Mutating a nanobody against a DUF4439 domain-containing protein from Arachnia

Target sequence: MSALSAAVTELSGAVSRQSDPWRAAALAQTSAWQGRLLATDPLVGGEPVFPEASPSPSVSQSSDPGVGLTAATQLVMDAATKALEEAQHQPMRLLHLSVLLAAKGLTNPDALPGEVTNEPYQYQDVADKTALGTALTHVWALLQALEKGLGLTPPKDPQHAVLLARHTELKDLRDRLIAMLGTDRPRQDGHYELPSITDAASLQAAQTVLELKLLDGLAGAVAAAGEKDWLNEALAQVPHVQALGGKLPAWPGWVHS

Starting nanobody, numbered sequentially along the chain: EVQLVESGGGLVQPGGSLRLSCAASGFLSDIVANIGWVRRAPGKGEELVARIGVYYGLTYYADSVKGRFTISADISKNTAYLQMNSLRVEDTAVYYCARFRGGDASSASAYIWGQGTLVTVSS

Co-folded model of the target and the binder:
Amino acid sequence: MSALSAAVTELSGAVSRQSDPWRAAALAQTSAWQGRLLATDPLVGGEPVFPEASPSPSVSQSSDPGVGLTAATQLVMDAATKALEEAQHQPMRLLHLSVLLAAKGLTNPDALPGEVTNEPYQYQDVADKTALGTALTHVWALLQALEKGLGLTPPKDPQHAVLLARHTELKDLRDRLIAMLGTDRPRQDGHYELPSITDAASLQAAQTVLELKLLDGLAGAVAAAGEKDWLNEALAQVPHVQALGGKLPAWPGWVHS
Amino acid sequence: EVQLVESGGGLVQPGGSLRLSCAASGFLSDIVANIGWVRRAPGKGEELVARIGVYYGLTYYADSVKGRFTISADISKNTAYLQMNSLRVEDTAVYYCARFRGGDASSASAYIWGQGTLVTVSS
Repeated sequence: MSALSAAVTELSGAVSRQSDPWRAAALAQTSAWQGRLLATDPLVGGEPVFPEASPSPSVSQSSDPGVGLTAATQLVMDAATKALEEAQHQPMRLLHLSVLLAAKGLTNPDALPGEVTNEPYQYQDVADKTALGTALTHVWALLQALEKGLGLTPPKDPQHAVLLARHTELKDLRDRLIAMLGTDRPRQDGHYELPSITDAASLQAAQTVLELKLLDGLAGAVAAAGEKDWLNEALAQVPHVQALGGKLPAWPGWVHS
Repeated sequence: EVQLVESGGGLVQPGGSLRLSCAASGFLSDIVANIGWVRRAPGKGEELVARIGVYYGLTYYADSVKGRFTISADISKNTAYLQMNSLRVEDTAVYYCARFRGGDASSASAYIWGQGTLVTVSS
């Protein structure tokens, strides 16, 4: 059993000792991770093999107090980080990264975990600059949505300063992505197809979708490029999703077409 | 660990105002924090009164208090406030500051509770 699989076992135990709806959602995620991690053979070279999902391990309430939730979550994050650094192929890097990102989401007990969707699959590697270009298109769409939201929000409204701060952060990210891509950057569209934004509620809904898409794009870029700066950016994206009420799925970064 | 220290309750006449405060140790500065008030009146169950997501200022109010109550948060002081105006006799309850799980305004569950503050509205 890998160090990451062992850490996930500990976290499942700690989660099972919780007594509210957060527990059920978090346990569904940790069970999904364990099923996929047990099915993955890290000794097989080349592309990872993704067999049919194994049955989830049984987790029962134990009289043993075990490791606390915070410590167990940190163990998963540490083990997933190491597994990500050691992985040779993009699907394995994305697999370990998804566990890291979703476990980062579990560090905030105020946020409910999302559903088990978009399960990992075998795929061909994506070029670094293609993955970064995808992330850049999501940044452009998100900037456009925030500009519309700023236009609808009076400057003295406390929300205006928060939206402006996020917009400023995303302009910095945009500029770093453009610098990395140079002439390889995708064509910027004049208009992105956005959900209708007419008030604070519709802005929150649109921003939540777009912040989640940016998380997926950053995860793809980390898996493809393997650079630490993009990893830190992907980790920082997690609370931006959650602050809007967005829920991280069990497998952030996996997109099925 | 997060602890919630409540203040600001008391006796007030109908039409009056009160401001409840809830000082949090730890995590209120976390951009995902959700804090608010649940009230319990004699013979009634618990009612979510108001909740705020502290970073974006996203608020939720029970229909019974909309337009009369305002929730706010001051991250720099780790404190949330419930301004209660135009108080009615039916607002009489113990008000519990709480920290909430969930991002959905209508379904969040409180998981950390203060000790409760009595608000009495009577002539």

All structures and binding outcomes here come from computed predictions, not from measurements.

1. Q: Would you expect G103A, in CDR3, to help this binder engage the target? A: Yes, it is predicted to help. G103 only grazes target G245, and alanine does the same, while binder I31 stops packing against target H240. These contacts do not explain the gain, though alanine may steady the loop by allowing fewer backbone shapes than glycine. The G103A variant becomes the current lead.

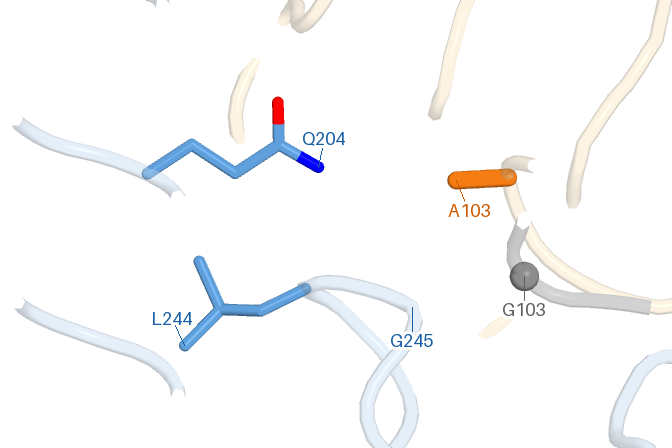
G103A with target Q204, L244 and G245, showing the old side chain in gray, the new one in orange and target residues in blue. In every panel, a dashed line is a polar contact in that particular model; a bond that most other predictions lack is treated as absent in the text.

2. Q: Is the L58K variant, altered in CDR2, expected to keep, gain or lose binding? A: It is expected to lose a great deal. L58 rests against target Q204 and L244, whereas the lysine variant cannot be placed reliably on the target. A charged side chain is probably a poor substitute for a branched, nonpolar one beside a target leucine. The current lead keeps L58.

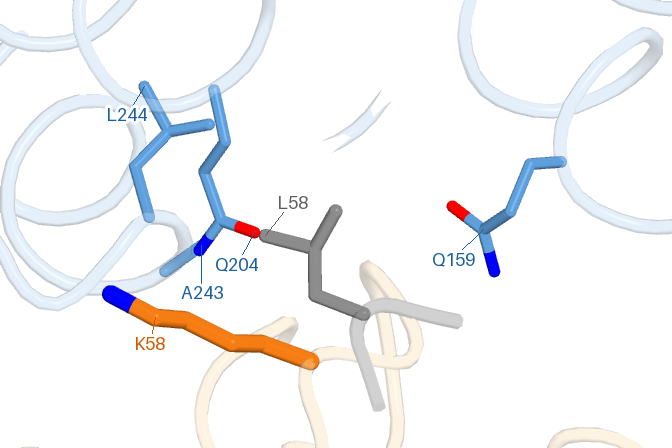
L58K with target Q159, Q204, A243 and L244.

3. Q: Judge the V32I variant, altered in CDR1: does binding to the target drop? A: Yes, predicted binding drops sharply. V32 nestles among target N108, D110, P239 and Q242, and with isoleucine no dependable binding arrangement emerges. Both side chains are nonpolar and branched, so the likely problem is a space too snug for an extra carbon. V32 stays.

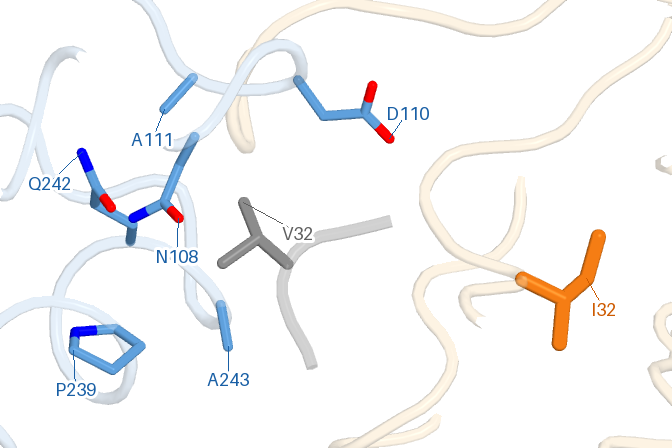
V32I laid onto the earlier design's pose, with target N108, D110, P239 and Q242.

4. Q: In terms of binding, is Y111W, in CDR3, an improvement or a regression over the current lead? A: A predicted regression. Y111 lies against target P109 and D110 and hydrogen-bonds to the latter. The tryptophan variant's position on the target is uncertain. Tryptophan is still aromatic, but it is larger and lacks the hydroxyl, so it may be unable to combine packing and hydrogen bonding in the same way. The mutation is dropped.

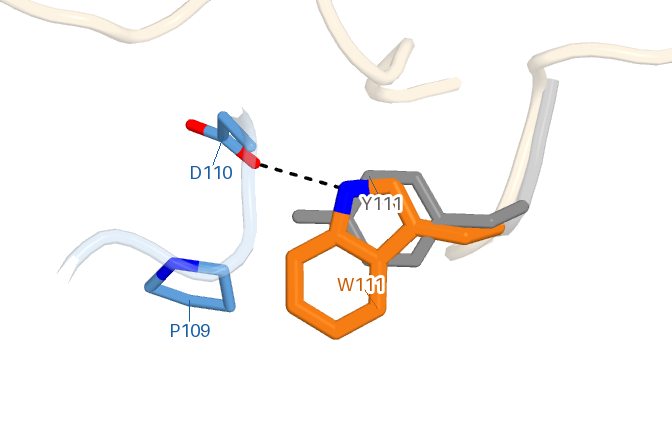
Y111W with target P109 and D110.

5. Q: Would you expect R99G, in CDR3, to help this binder engage the target? A: No, it is predicted to hinder engagement severely. R99 forms a salt bridge with target D110. Glycine has no side chain to offer that acidic loop residue, and the variant finds no convincing fit. The lost charge pairing is the likely cause, perhaps together with a looser backbone. R99 is retained.

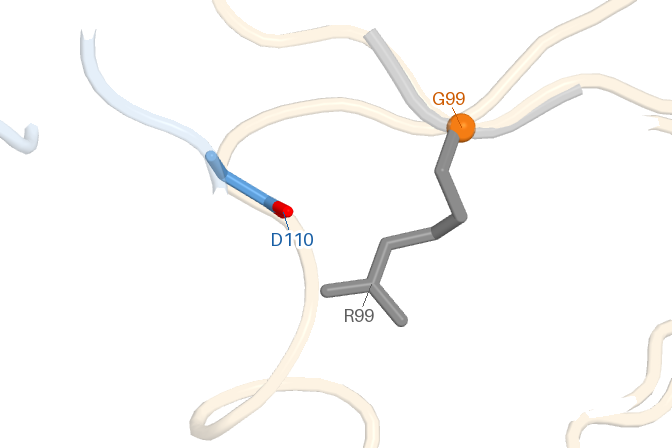
R99G laid onto the earlier design's pose, with target D110.

6. Q: Is the D104W variant, altered in CDR3, likely to keep, gain or lose binding? A: It is predicted to lose binding. D104 only brushes target L112 and K247, yet with tryptophan the complex can no longer be modelled with confidence. Such light contacts explain little. The aspartate may be loosely attracted to the positive target K247, or the bulky ring may disturb the binder's loop. D104 stays.

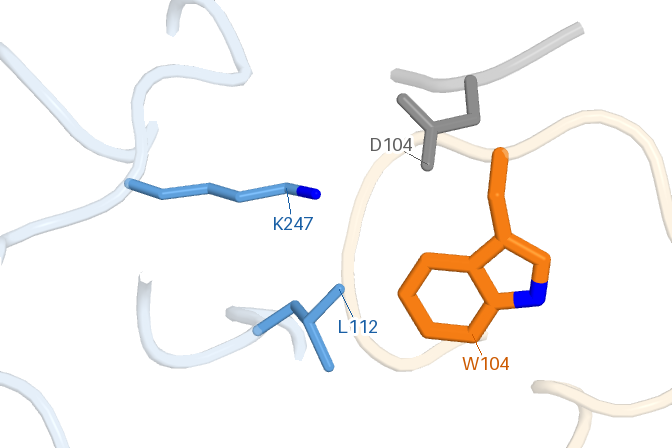
D104W with target L112 and K247.

7. Q: Judge the Y111K variant, altered in CDR3: does binding drop? A: Yes, computed binding falls steeply. Tyrosine's packing against target P109 and D110, and its hydrogen bond to that aspartate, give way to a complex with no clear arrangement. Lysine could in principle pair with the aspartate, but charge apparently cannot replace a flat ring tipped with a hydroxyl. The milder loss with tryptophan also suggests that the ring matters. The current lead keeps Y111.

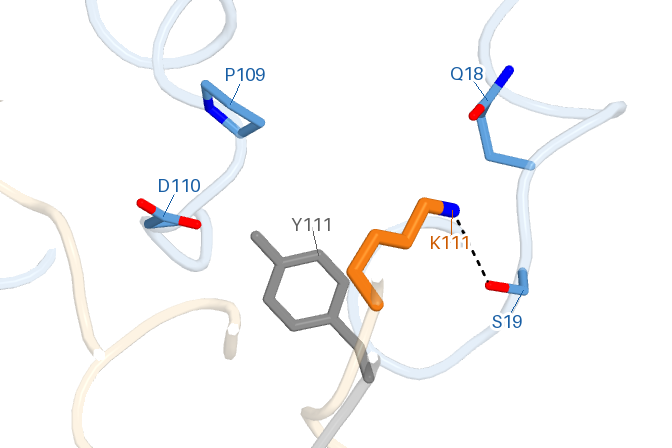
Y111K with target Q18, S19, P109 and D110.

8. Q: For binding, is G102K, in CDR3, an improvement or a regression over the current lead? A: A large predicted regression. The backbone of G102 hydrogen-bonds to the backbone of target D110, and the lysine variant has no trustworthy placement. Lysine has the same backbone groups, so this close approach probably depends on glycine's small size or on the backbone angles it can adopt. G102 is retained.

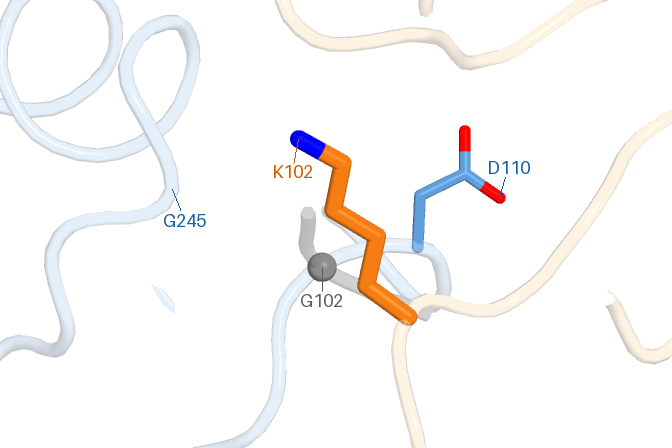
G102K with target D110 and G245.

9. Q: Would you expect G57R, in CDR2, to help this binder engage the target? A: Yes, it is predicted to help greatly. G57 has no consistent contact with the target, whereas arginine lies against target P158. Its neighbors adjust too: binder Y55 now packs against target H240, and binder Y56 trades its hydrogen bond to target Q207 for one to H240, while its backbone bonds to target Q159. The gain seems to come from the long side chain's packing and a better seated CDR2, since no new salt bridge appears. G57R joins G103A in the current lead.

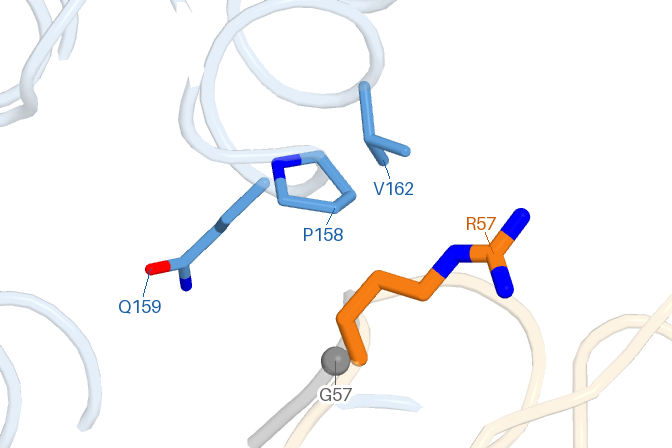
G57R with target P158, Q159 and V162.

10. Q: Is the I31E variant, altered in CDR1, expected to keep, gain or lose binding? A: It is expected to lose binding. In the current lead, I31 sits against target P239 and H240, while glutamate only skims target P239 and A243. Binder V32 also loses its packing with target P239. Binder Y55 gains contact with target A243 and binder Y56 regains its hydrogen bond to target Q207, but these apparently do not compensate. The surface around the proline seems to prefer a nonpolar partner. I31 stays.

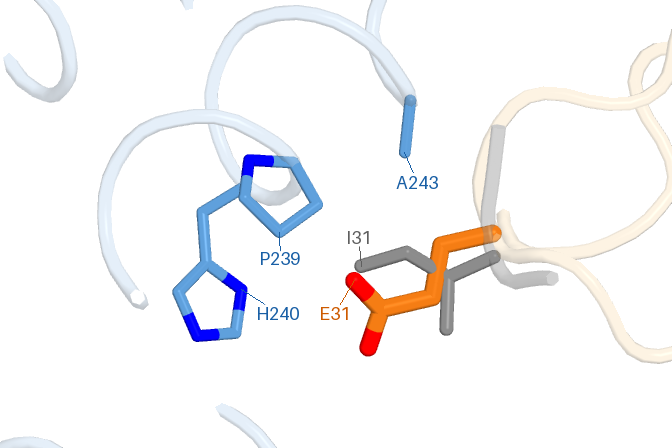
I31E with target P239, H240 and A243.

11. Q: Judge the R57W variant, altered in CDR2: does binding drop? A: Yes, modelled binding drops heavily. R57 rests on target P158, and with tryptophan the binder has no well-defined position. Aromatic rings often stack well on proline, but a large side chain alone is evidently not enough here. Arginine's flexibility or positive charge may suit this spot in a way that a broad, rigid ring does not. R57 is retained.

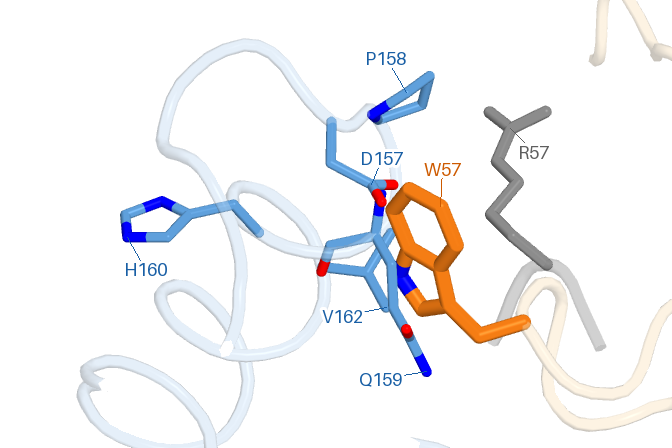
R57W laid onto the earlier design's pose, with target D157, P158, Q159, H160 and V162.

12. Q: In terms of binding, is V32G, in CDR1, an improvement or a regression over the current lead? A: A predicted regression. Valine's close packing with target N108, D110, P239 and Q242 dwindles to glancing contact with target N108, D110 and A243, although binder R101 gains packing against target D110. Glycine probably leaves the space underfilled. Together with V32I, this suggests a site sized for valine. The mutation is dropped.

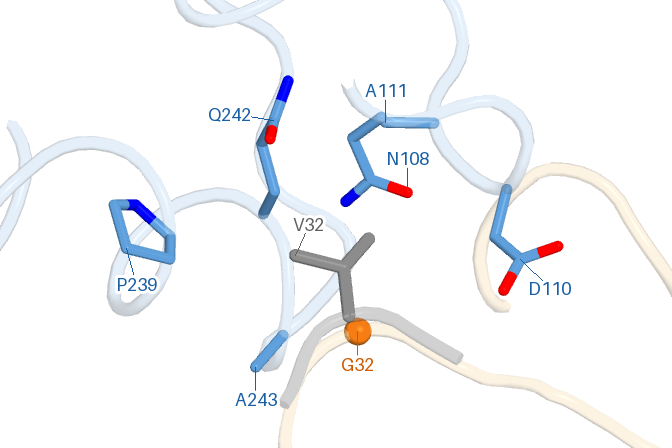
V32G with target N108, D110, P239, Q242 and A243.

13. Q: Would you expect L58K to help engagement now that R57 sits beside it in CDR2? A: No, it is again predicted to hinder engagement severely. Leucine touches both target Q204 and L244, while lysine keeps only Q204. Binder Y55 also loses its packing with target H240, and the backbone of binder Y56 loses its hydrogen bond to target Q159. The nonpolar contact with target L244 may therefore help hold the rest of CDR2 in place. L58 stays.

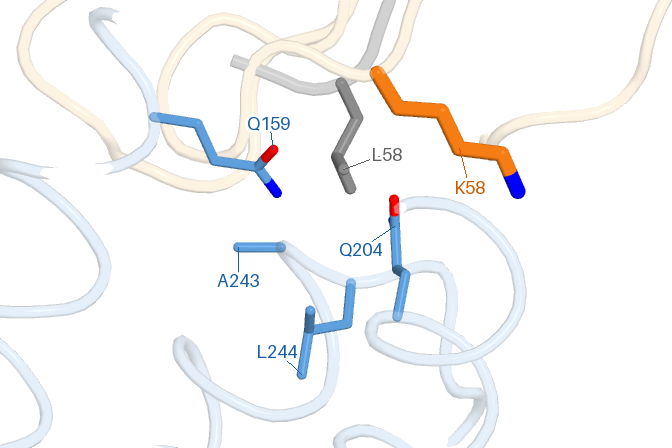
L58K with target Q159, Q204, A243 and L244.

14. Q: With G57R in the current lead, is the CDR3 mutation R99G likely to keep, gain or lose binding? A: A large loss is predicted, as before. The salt bridge from R99 to target D110 is removed, and once more the binder cannot be placed with confidence. The added CDR2 contacts apparently cannot stand in for this arginine. R99 is retained.

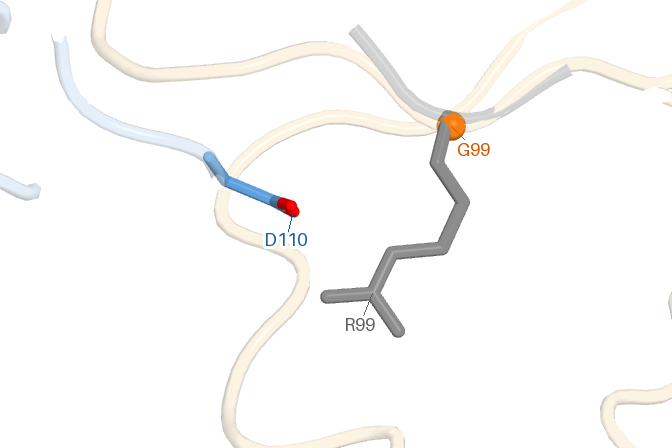
R99G laid onto the earlier design's pose, with target D110.

15. Q: Judge the L58E variant, altered in CDR2: does binding drop? A: Yes, predicted binding drops sharply. Leucine packs against target Q204 and L244, whereas glutamate yields no reliable model of the complex. Since both lysine and glutamate fare so poorly, the trouble is probably the exchange of a nonpolar side chain for a charge of either sign. The current lead keeps L58.

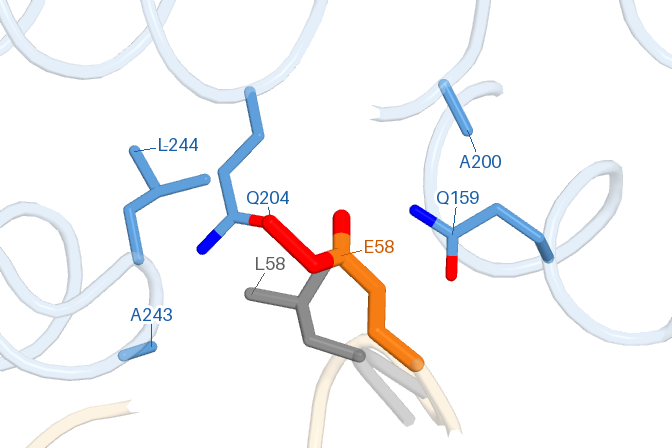
L58E with target Q159, A200, Q204, A243 and L244.

16. Q: For binding, is N34Y, in CDR1, an improvement or a regression over the current lead? A: A large predicted improvement. N34 hydrogen-bonds to target D110 through its own backbone. Tyrosine keeps that bond, adds packing against the same aspartate, and reaches with its hydroxyl to hydrogen-bond with the backbone of target Q242, A243 and G245. Binder V32 also gains packing with target A243. The longer, rigid side chain appears to bridge the target's D110 loop and the end of a nearby helix. N34Y is carried forward.

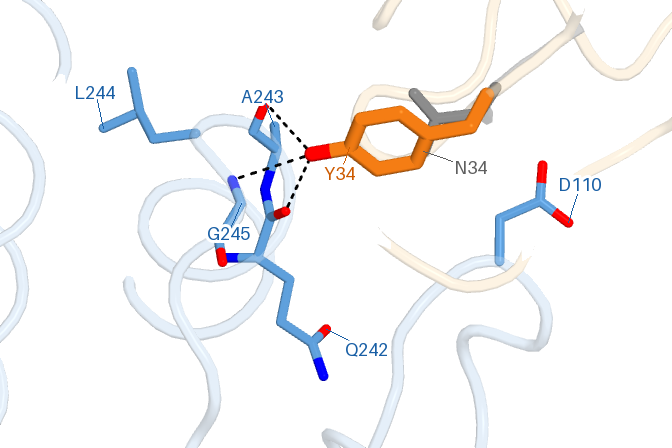
N34Y with target D110, Q242, A243, L244 and G245.

The best design overall is N34Y/G57R/G103A. It is predicted to bind far better than the starting nanobody, and its interface is modelled with confidence.

Final sequence: EVQLVESGGGLVQPGGSLRLSCAASGFLSDIVAYIGWVRRAPGKGEELVARIGVYYRLTYYADSVKGRFTISADISKNTAYLQMNSLRVEDTAVYYCARFRGADASSASAYIWGQGTLVTVSS

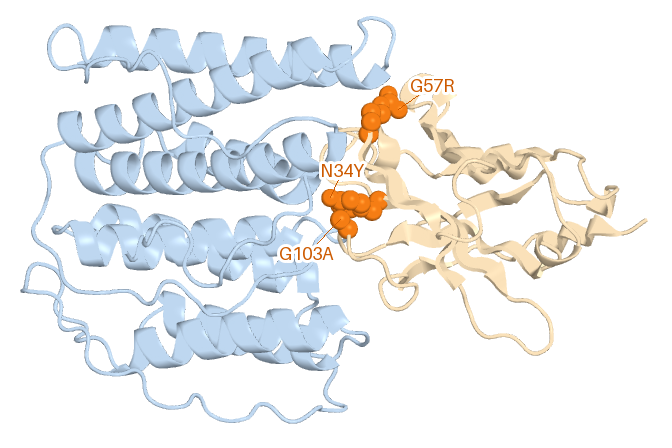
The whole final complex, with the target in pale blue, the binder in pale orange and the N34Y/G57R/G103A side chains as orange spheres.

The predictions favor a binder that surrounds target D110. That means arginine at binder position 99 for the salt bridge, glycine at 102 for a close backbone hydrogen bond, and tyrosines at 34 and 111 for packing and hydrogen bonding, with Y34 also reaching the target backbone at Q242, A243 and G245. Binder R101 adds a salt bridge to target D20, though no trial tests it. Alanine is favored over glycine at binder position 103, for reasons the contacts do not show.

Along the target stretch from P239 to L244, the predictions favor well-fitted nonpolar side chains on the binder: isoleucine at 31, valine at 32 and leucine at 58. Binder Y55 and Y56, also never mutated, link this stretch to target V162. Beside them, arginine at binder position 57 extends the interface to target P158.

The predictions argue against a charge of either sign at binder position 58, glutamate at 31, and enlarging or removing the side chain at 32. They also disfavor glycine at 99, lysine at 102 or 111 despite the nearby target aspartate, and tryptophan at 57, 104 or 111. The largest predicted gains come from longer side chains at positions where the original residue makes only a backbone contact or no steady contact at all.